Client: The target is the sporulation protein YabP from a Clostridiales bacterium: MEKNRQGGQSNVVLLAREKLTASGIYEVTGFDEMQIEAKTAQGLLLIRGSGLHIESFDAESGELAMTGRVDGLVYTDREQKRGFLAGLLR
The starting design is a 65-residue minibinder: SVERALRNLRAYERMYERPVEMREASPGAPPERRRAQERGEEQALELVERARRRLEEAIEAERRS

The two are predicted to dock like this:
């Protein structure tokens, strides 16, 4: 079943918890060395970790490449602004 | 192309504005978090500068054609 292909497609590939590439990213809305927030076709994506570095983001293709130790990936609906992501980070 | 390079520059500029806004909204953050935020701002600025150079290169390439 391809439940994550509604209205668009966003894929994430995480290699060795050290390198992440993602597709379907249309905006990176915030980042630092501990977190990256991005809007995707599948919702708001939060990547948590340490030493996070954006290697590249191509706004036309929607391709994001980053490095760093990844601890977690969370998708949320982008209309929830009750501090969900902020609560997770604080 | 010039259009692609400009689009990427604008995307990186938006990314830089977000870390600055987050830091200013949380002045009492623990030292480790502050350092992570500062490094993120530094990285974002480097990405913006790289995107500007790529835009200049795209413009120059169009001028040669």
């Amino acid at each position: 079943m391809e439940k994550n292909r509604q209205g668009g497609q966003s894929n994430v590939v995480l290699l060795a918890r050290e390198k992440l590439t993602a597709s379907g990213i249309y905006e990176v809305t915030g980042f630092d060395e501990m977190q990256i927030e991005a809007k995707t076709a599948q919702g708001l994506l939060l990547i948590r970790g340490s030493g996070l570095h954006i290697e590249s983001f191509d706004a036309e293709s929607g391709e994001l490449a980053m490095t760093g130790r990844v601890d977690g990936l969370v998708y949320t609906d982008r209309e929830q602004k009750r501090g969900f992501l902020a609560g997770l980070l604080r | 192309s010039v259009e692609r390079a400009l689009r990427n520059l604008r995307a990186y500029e938006r990314m830089y504005e977000r870390p600055v806004e987050m830091r200013e909204a949380s002045p009492g953050a623990p030292p480790e978090r502050r350092r992570a935020q500062e490094r993120g701002e530094e990285q974002a600025l480097e990405l913006v500068e790289r995107a500007r150079r790529r835009l200049e290169e795209a413009i120059e390439a169009e001028r040669r054609s």
How does it sit?

Consultant: Two helices lie against the target's strands and loops. On the first, binder A11, Y12 and M15 cover target V28, F31, I54 and F57, while R4, R7 and N8 reach target D58 to E60. On the second, binder A36 and R39 meet target E33, and Q43, A44 and L47 gather around target F31 and I54. All structures and binding changes here are computed predictions, not measurements.

Client: What does the swap of R to H at position 4 do?

Consultant: Binder R4 forms salt bridges with target D58 and E60. The mutant is predicted to leave binding about the same, so the starting design remains the running best. Histidine touches both and hydrogen-bonds to D58, which may compensate for the lost bridges.

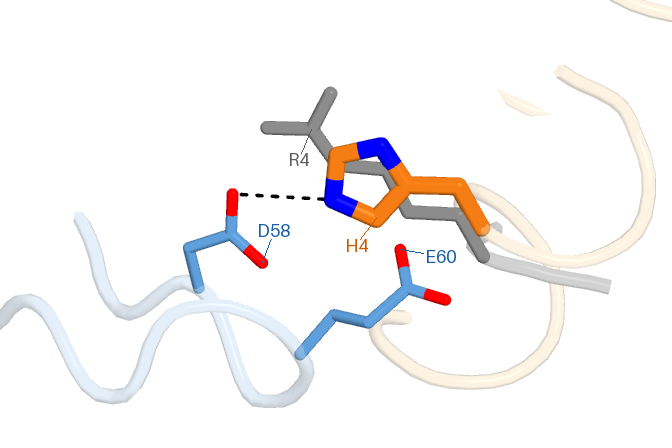
R to H at position 4, with the old side chain gray, the new one orange, and target D58 and E60 blue. The close-ups each come from a single predicted structure, whose polar contacts are dashed; only those that persist from model to model count as bonds in the text.

Client: How about Y to I at position 12 with P to W at position 19?

Consultant: Binder Y12 rests against target F57 and hydrogen-bonds to its backbone, while P19 grazes target F31. Together the swaps are predicted to weaken binding. No reliable pose emerges. Losing tyrosine's ring and hydroxyl could be responsible, but so could the bulky tryptophan.

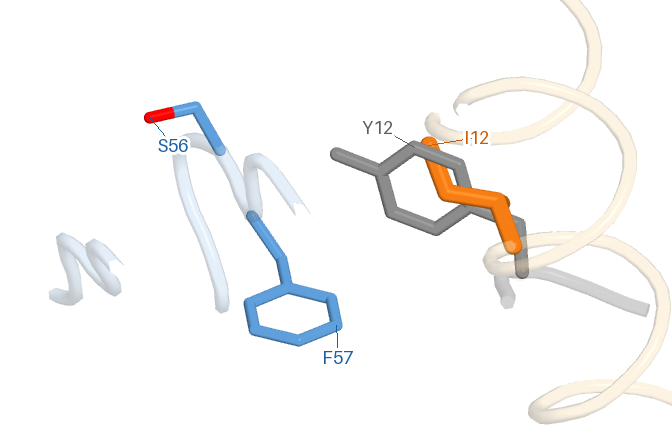
Y to I at position 12, beside target S56 and F57.

Client: And R to N at position 4 with A to I at position 44?

Consultant: Binder R4 pairs with target D58 and E60, and A44 touches target F31. Predicted binding hardly moves. Asparagine hydrogen-bonds to D58 and isoleucine still meets F31, suggesting some tolerance at both positions.

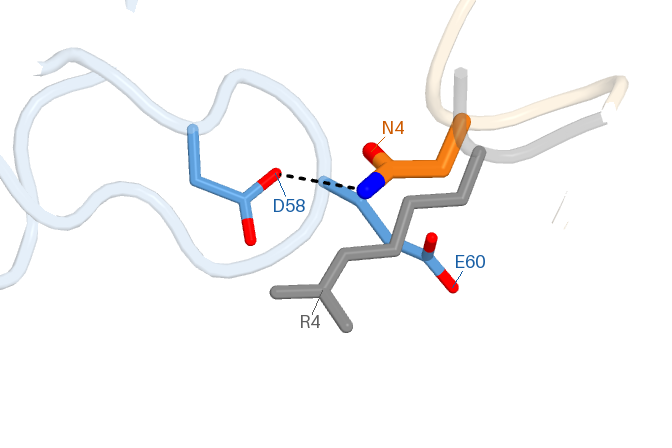
R to N at position 4, near target D58 and E60.

Client: What about M to R at position 22?

Consultant: Binder M22 only brushes target Q35. Binding is expected to stay much as it is. Arginine finds no lasting partner, so little seems lost or gained.

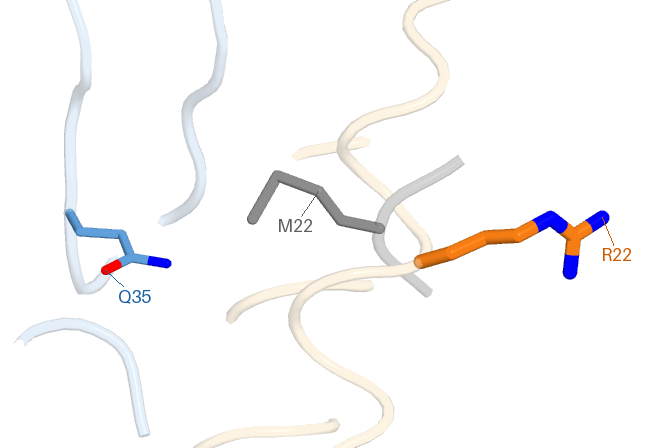
M to R at position 22, with target Q35.

Client: Suppose Y to I at position 12 comes with M to T at position 15?

Consultant: Binder Y12 holds target F57, and M15 spans target V28, F31 and I54. This mutant is predicted to weaken binding, and its placement is uncertain. Two smaller side chains probably cover that hydrophobic patch poorly, though their effects can't be separated.

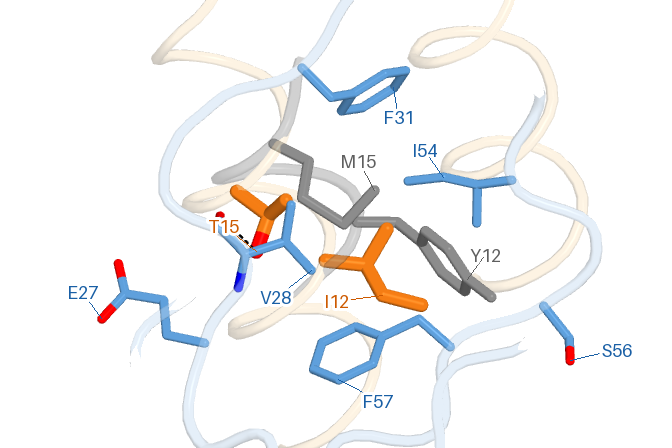
M to T at position 15 and Y to I at position 12, facing target V28, F31, I54 and F57.

Client: What happens with R to V at position 7 and N to Y at position 8?

Consultant: Binder R7 makes a salt bridge with target E60, and N8 hydrogen-bonds to target D58 and the A59 backbone. The prediction is that binding weakens, with no trustworthy pose. Valine lacks the charge, and tyrosine may be too large for those close polar contacts.

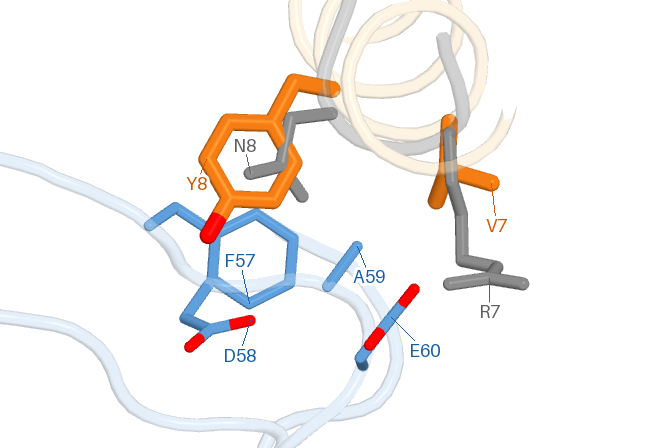
N to Y at position 8 and R to V at position 7, along target F57 to E60.

Client: And Q to N at position 43?

Consultant: Binder Q43, on the second helix, lies against target F31 and H53 and hydrogen-bonds to the I54 backbone. The swap is predicted to strengthen binding, giving a new running best. Asparagine keeps those contacts, adds a hydrogen bond to H53 and nestles against I54. Being one carbon shorter likely seats its amide better along this strand.

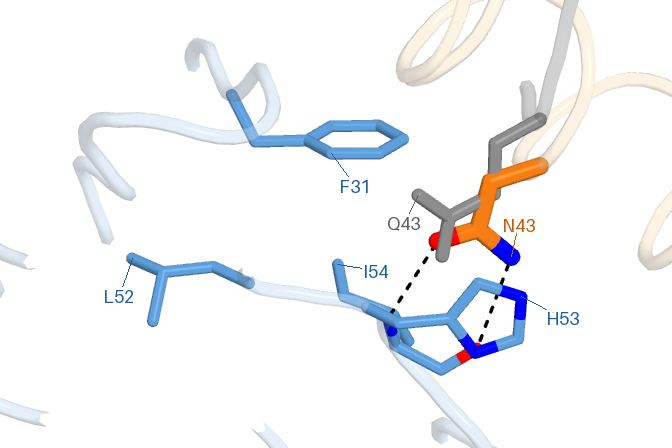
Q to N at position 43, among target F31, H53 and I54.

Client: From there, what does R to V at position 18 do?

Consultant: In the running best, binder R18 leans on target T29. Predicted binding is essentially unchanged, and the swap is left behind. Valine makes no consistent contact, so that touch appears dispensable.

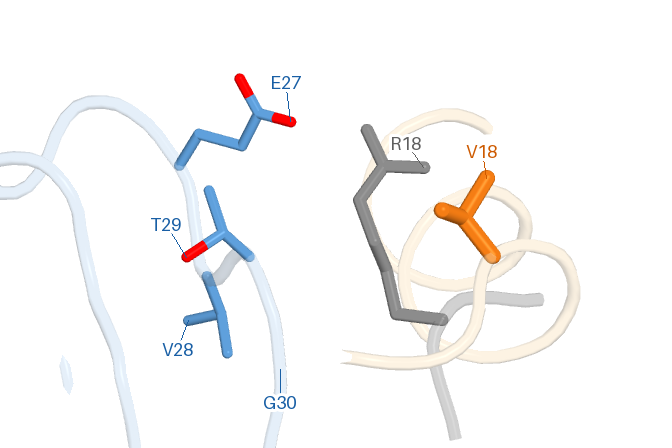
R to V at position 18, opposite target E27 to G30.

Client: How do A to H at position 11 and A to V at position 36 fare?

Consultant: Binder A11 touches target F57, while A36 sits against target E33 and M34, with a backbone-to-backbone hydrogen bond to E33. The pair is predicted to weaken binding. Yet histidine adds contacts with target E27, V28 and A59, and valine with target D32. The contacts don't explain the loss, though crowding where alanines fit is possible.

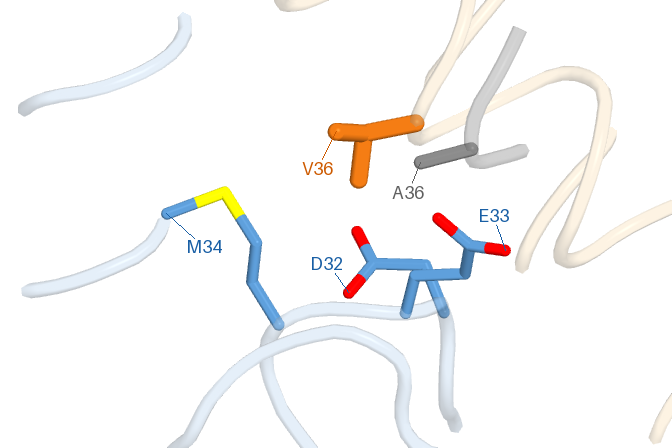
A to V at position 36, beside target D32, E33 and M34.

Client: What if M to R at position 22 is combined with G to A at position 40?

Consultant: Binder M22 skims target Q35, and G40 just reaches target F31 and D32. Modelled binding weakens. Arginine stays marginal, alanine presses on F31 and D32, and binder A36 loses target M34. Since the arginine swap alone looks neutral in the starting design, the added methyl may be wedging the helix away.

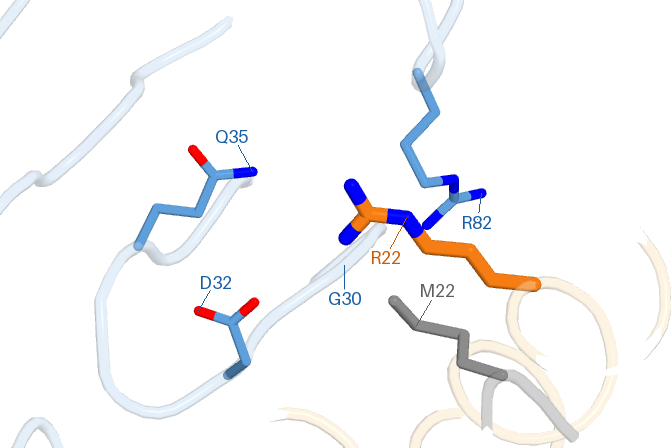
M to R at position 22, near target G30, D32 and Q35.

Client: And R to S at position 39 with R to F at position 50?

Consultant: Binder R39 forms a salt bridge with target E33, and R50 hydrogen-bonds to the backbone of target E55. These swaps are predicted to weaken binding sharply. The mutant can't be placed with confidence. Neither replacement offers arginine's long, charged reach, so the second helix plausibly loses two tethers.

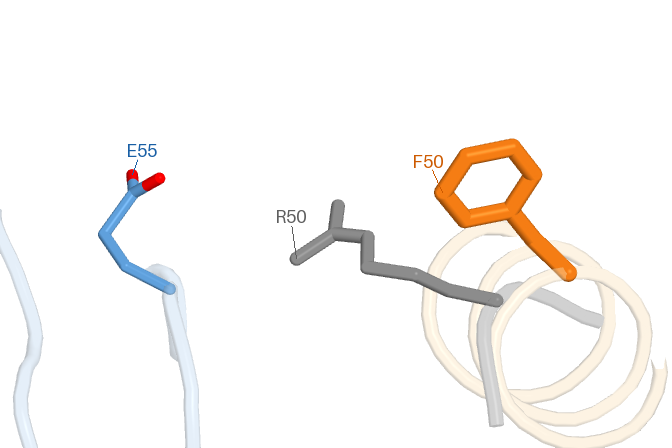
R to F at position 50 near target E55, with the mutant laid onto the earlier design's pose.

Client: What about R to G at position 33 and A to L at position 36?

Consultant: Binder R33 lightly touches target D32, M34 and Q35, and A36 is tucked against target E33 and M34. Binding is predicted to weaken greatly, and no dependable pose appears. Leucine may obstruct the close backbone approach, or glycine may loosen the helix.

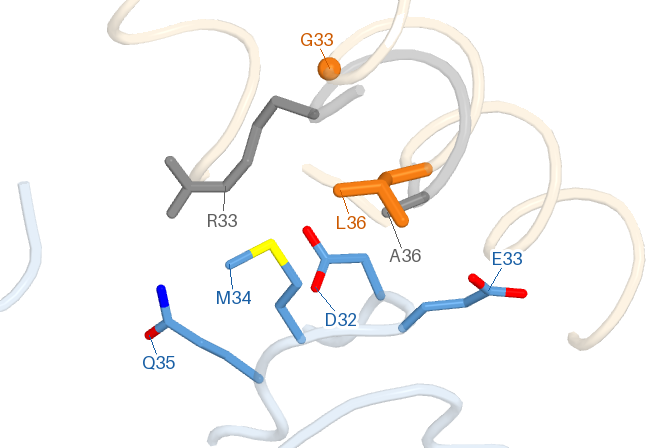
A to L at position 36 and R to G at position 33, by target D32 to Q35.

Client: How does N to Q at position 8 do?

Consultant: Binder N8 hydrogen-bonds to target D58 and the A59 backbone. This swap is predicted to strengthen binding and joins N43 in the running best. Glutamine bonds to the backbones of target F57 and A59, and binder M15 gains contact with F57, although binder R7 loses its bridge to target E60. The extra length probably helps the amide reach the strand's backbone.

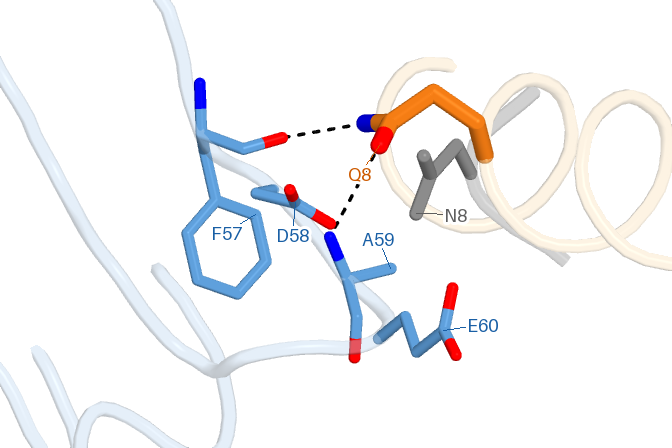
N to Q at position 8, alongside target F57 to E60.

Client: And P to A at position 19 with M to L at position 22?

Consultant: Binder P19 grazes target F31, and M22 brushes target G30 and Q35. The mutant is predicted to strengthen binding, so both swaps carry forward. Alanine still hardly meets F31, while leucine settles against target D32. Removing proline may steady the first helix and leucine may fit better, but neither can take sole credit.

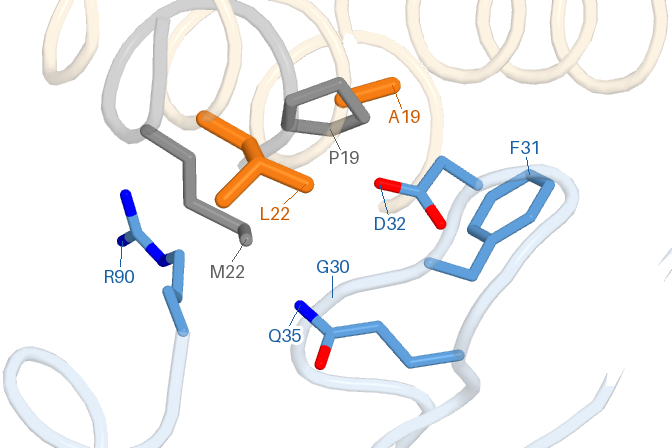
M to L at position 22 and P to A at position 19, near target G30, F31, D32 and Q35.

Client: What does L to Y at position 47 do?

Consultant: Binder L47 rests on target I54. Here binding is predicted to weaken severely, leaving no credible pose. The likely reason is that tyrosine's larger ring and polar tip don't fit a hydrophobic spot that suits leucine.

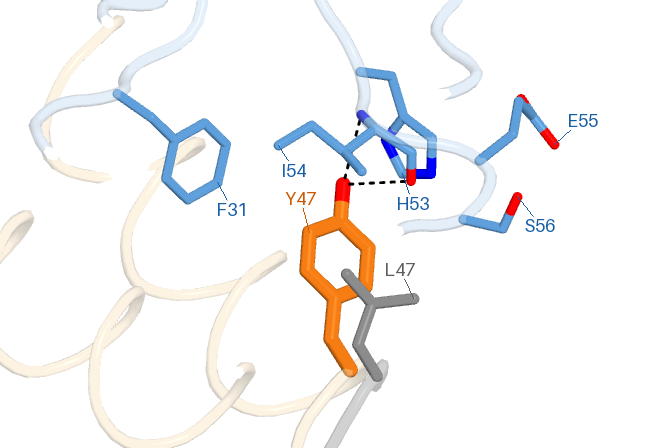
L to Y at position 47, with target F31 and H53 to S56.

Client: How about E to L at position 24 with Q to Y at position 37?

Consultant: Binder E24 has no stable target contact, and Q37 lies against target D32. The two are predicted to strengthen binding and enter the running best. Leucine stays off the interface and tyrosine keeps the D32 contact. Elsewhere, binder L22 gains target G30 and F31, and binder R33 gains target M34. This end of the binder may sit more snugly, through either swap or both.

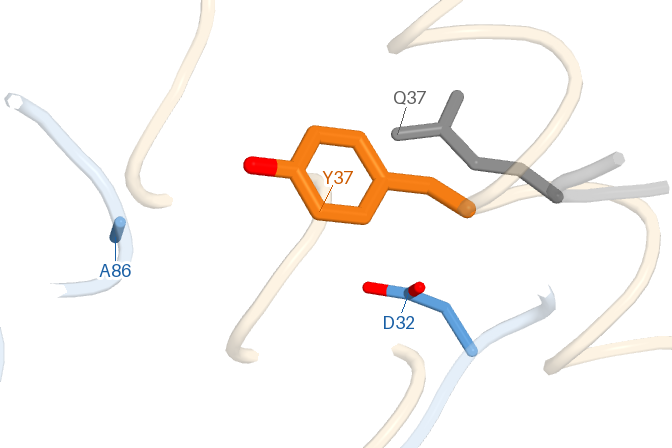
Q to Y at position 37, with target D32 and A86.

Client: Which design comes out best overall?

Consultant: That mutant, whose accumulated swaps are predicted to strengthen binding greatly over the start: SVERALRQLRAYERMYERAVELRLASPGAPPERRRAYERGEENALELVERARRRLEEAIEAERRS
It carries Q8, A19, L22, L24, Y37 and N43, and its interface is modelled with confidence.

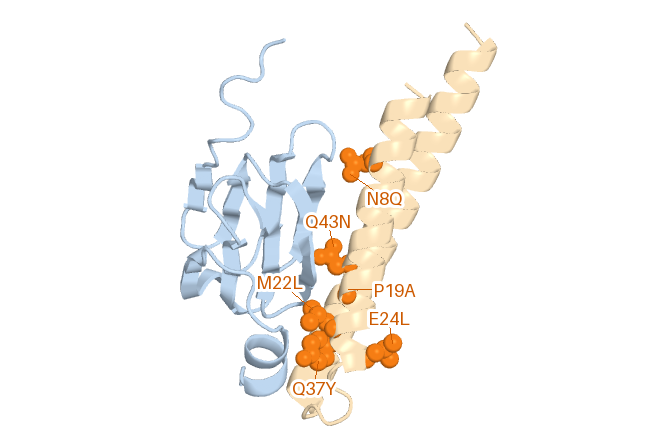
The whole final complex, with the target pale blue, the binder pale orange, and side chains that differ from the start as orange spheres.

Client: So what does this target want from a binder?

Consultant: The predictions favor hydrophobic cover for target V28, F31, I54 and F57, supplied by binder Y12, M15 and L47. Beside that patch, they favor amides sized to reach the target's backbone: glutamine at position 8 and asparagine at 43. Arginines at binder 39 and 50, facing target E33 and E55, look worth keeping, as do A19 with L22 and L24 with Y37, though each is judged as a pair. Binder positions 4, 18 and 44 appear more forgiving.

The clearest thing to avoid is tyrosine at binder position 47. Less directly, the paired swaps argue against shrinking Y12 and M15, or enlarging A11, A36 and G40, where the helices seem to need a close approach to the target.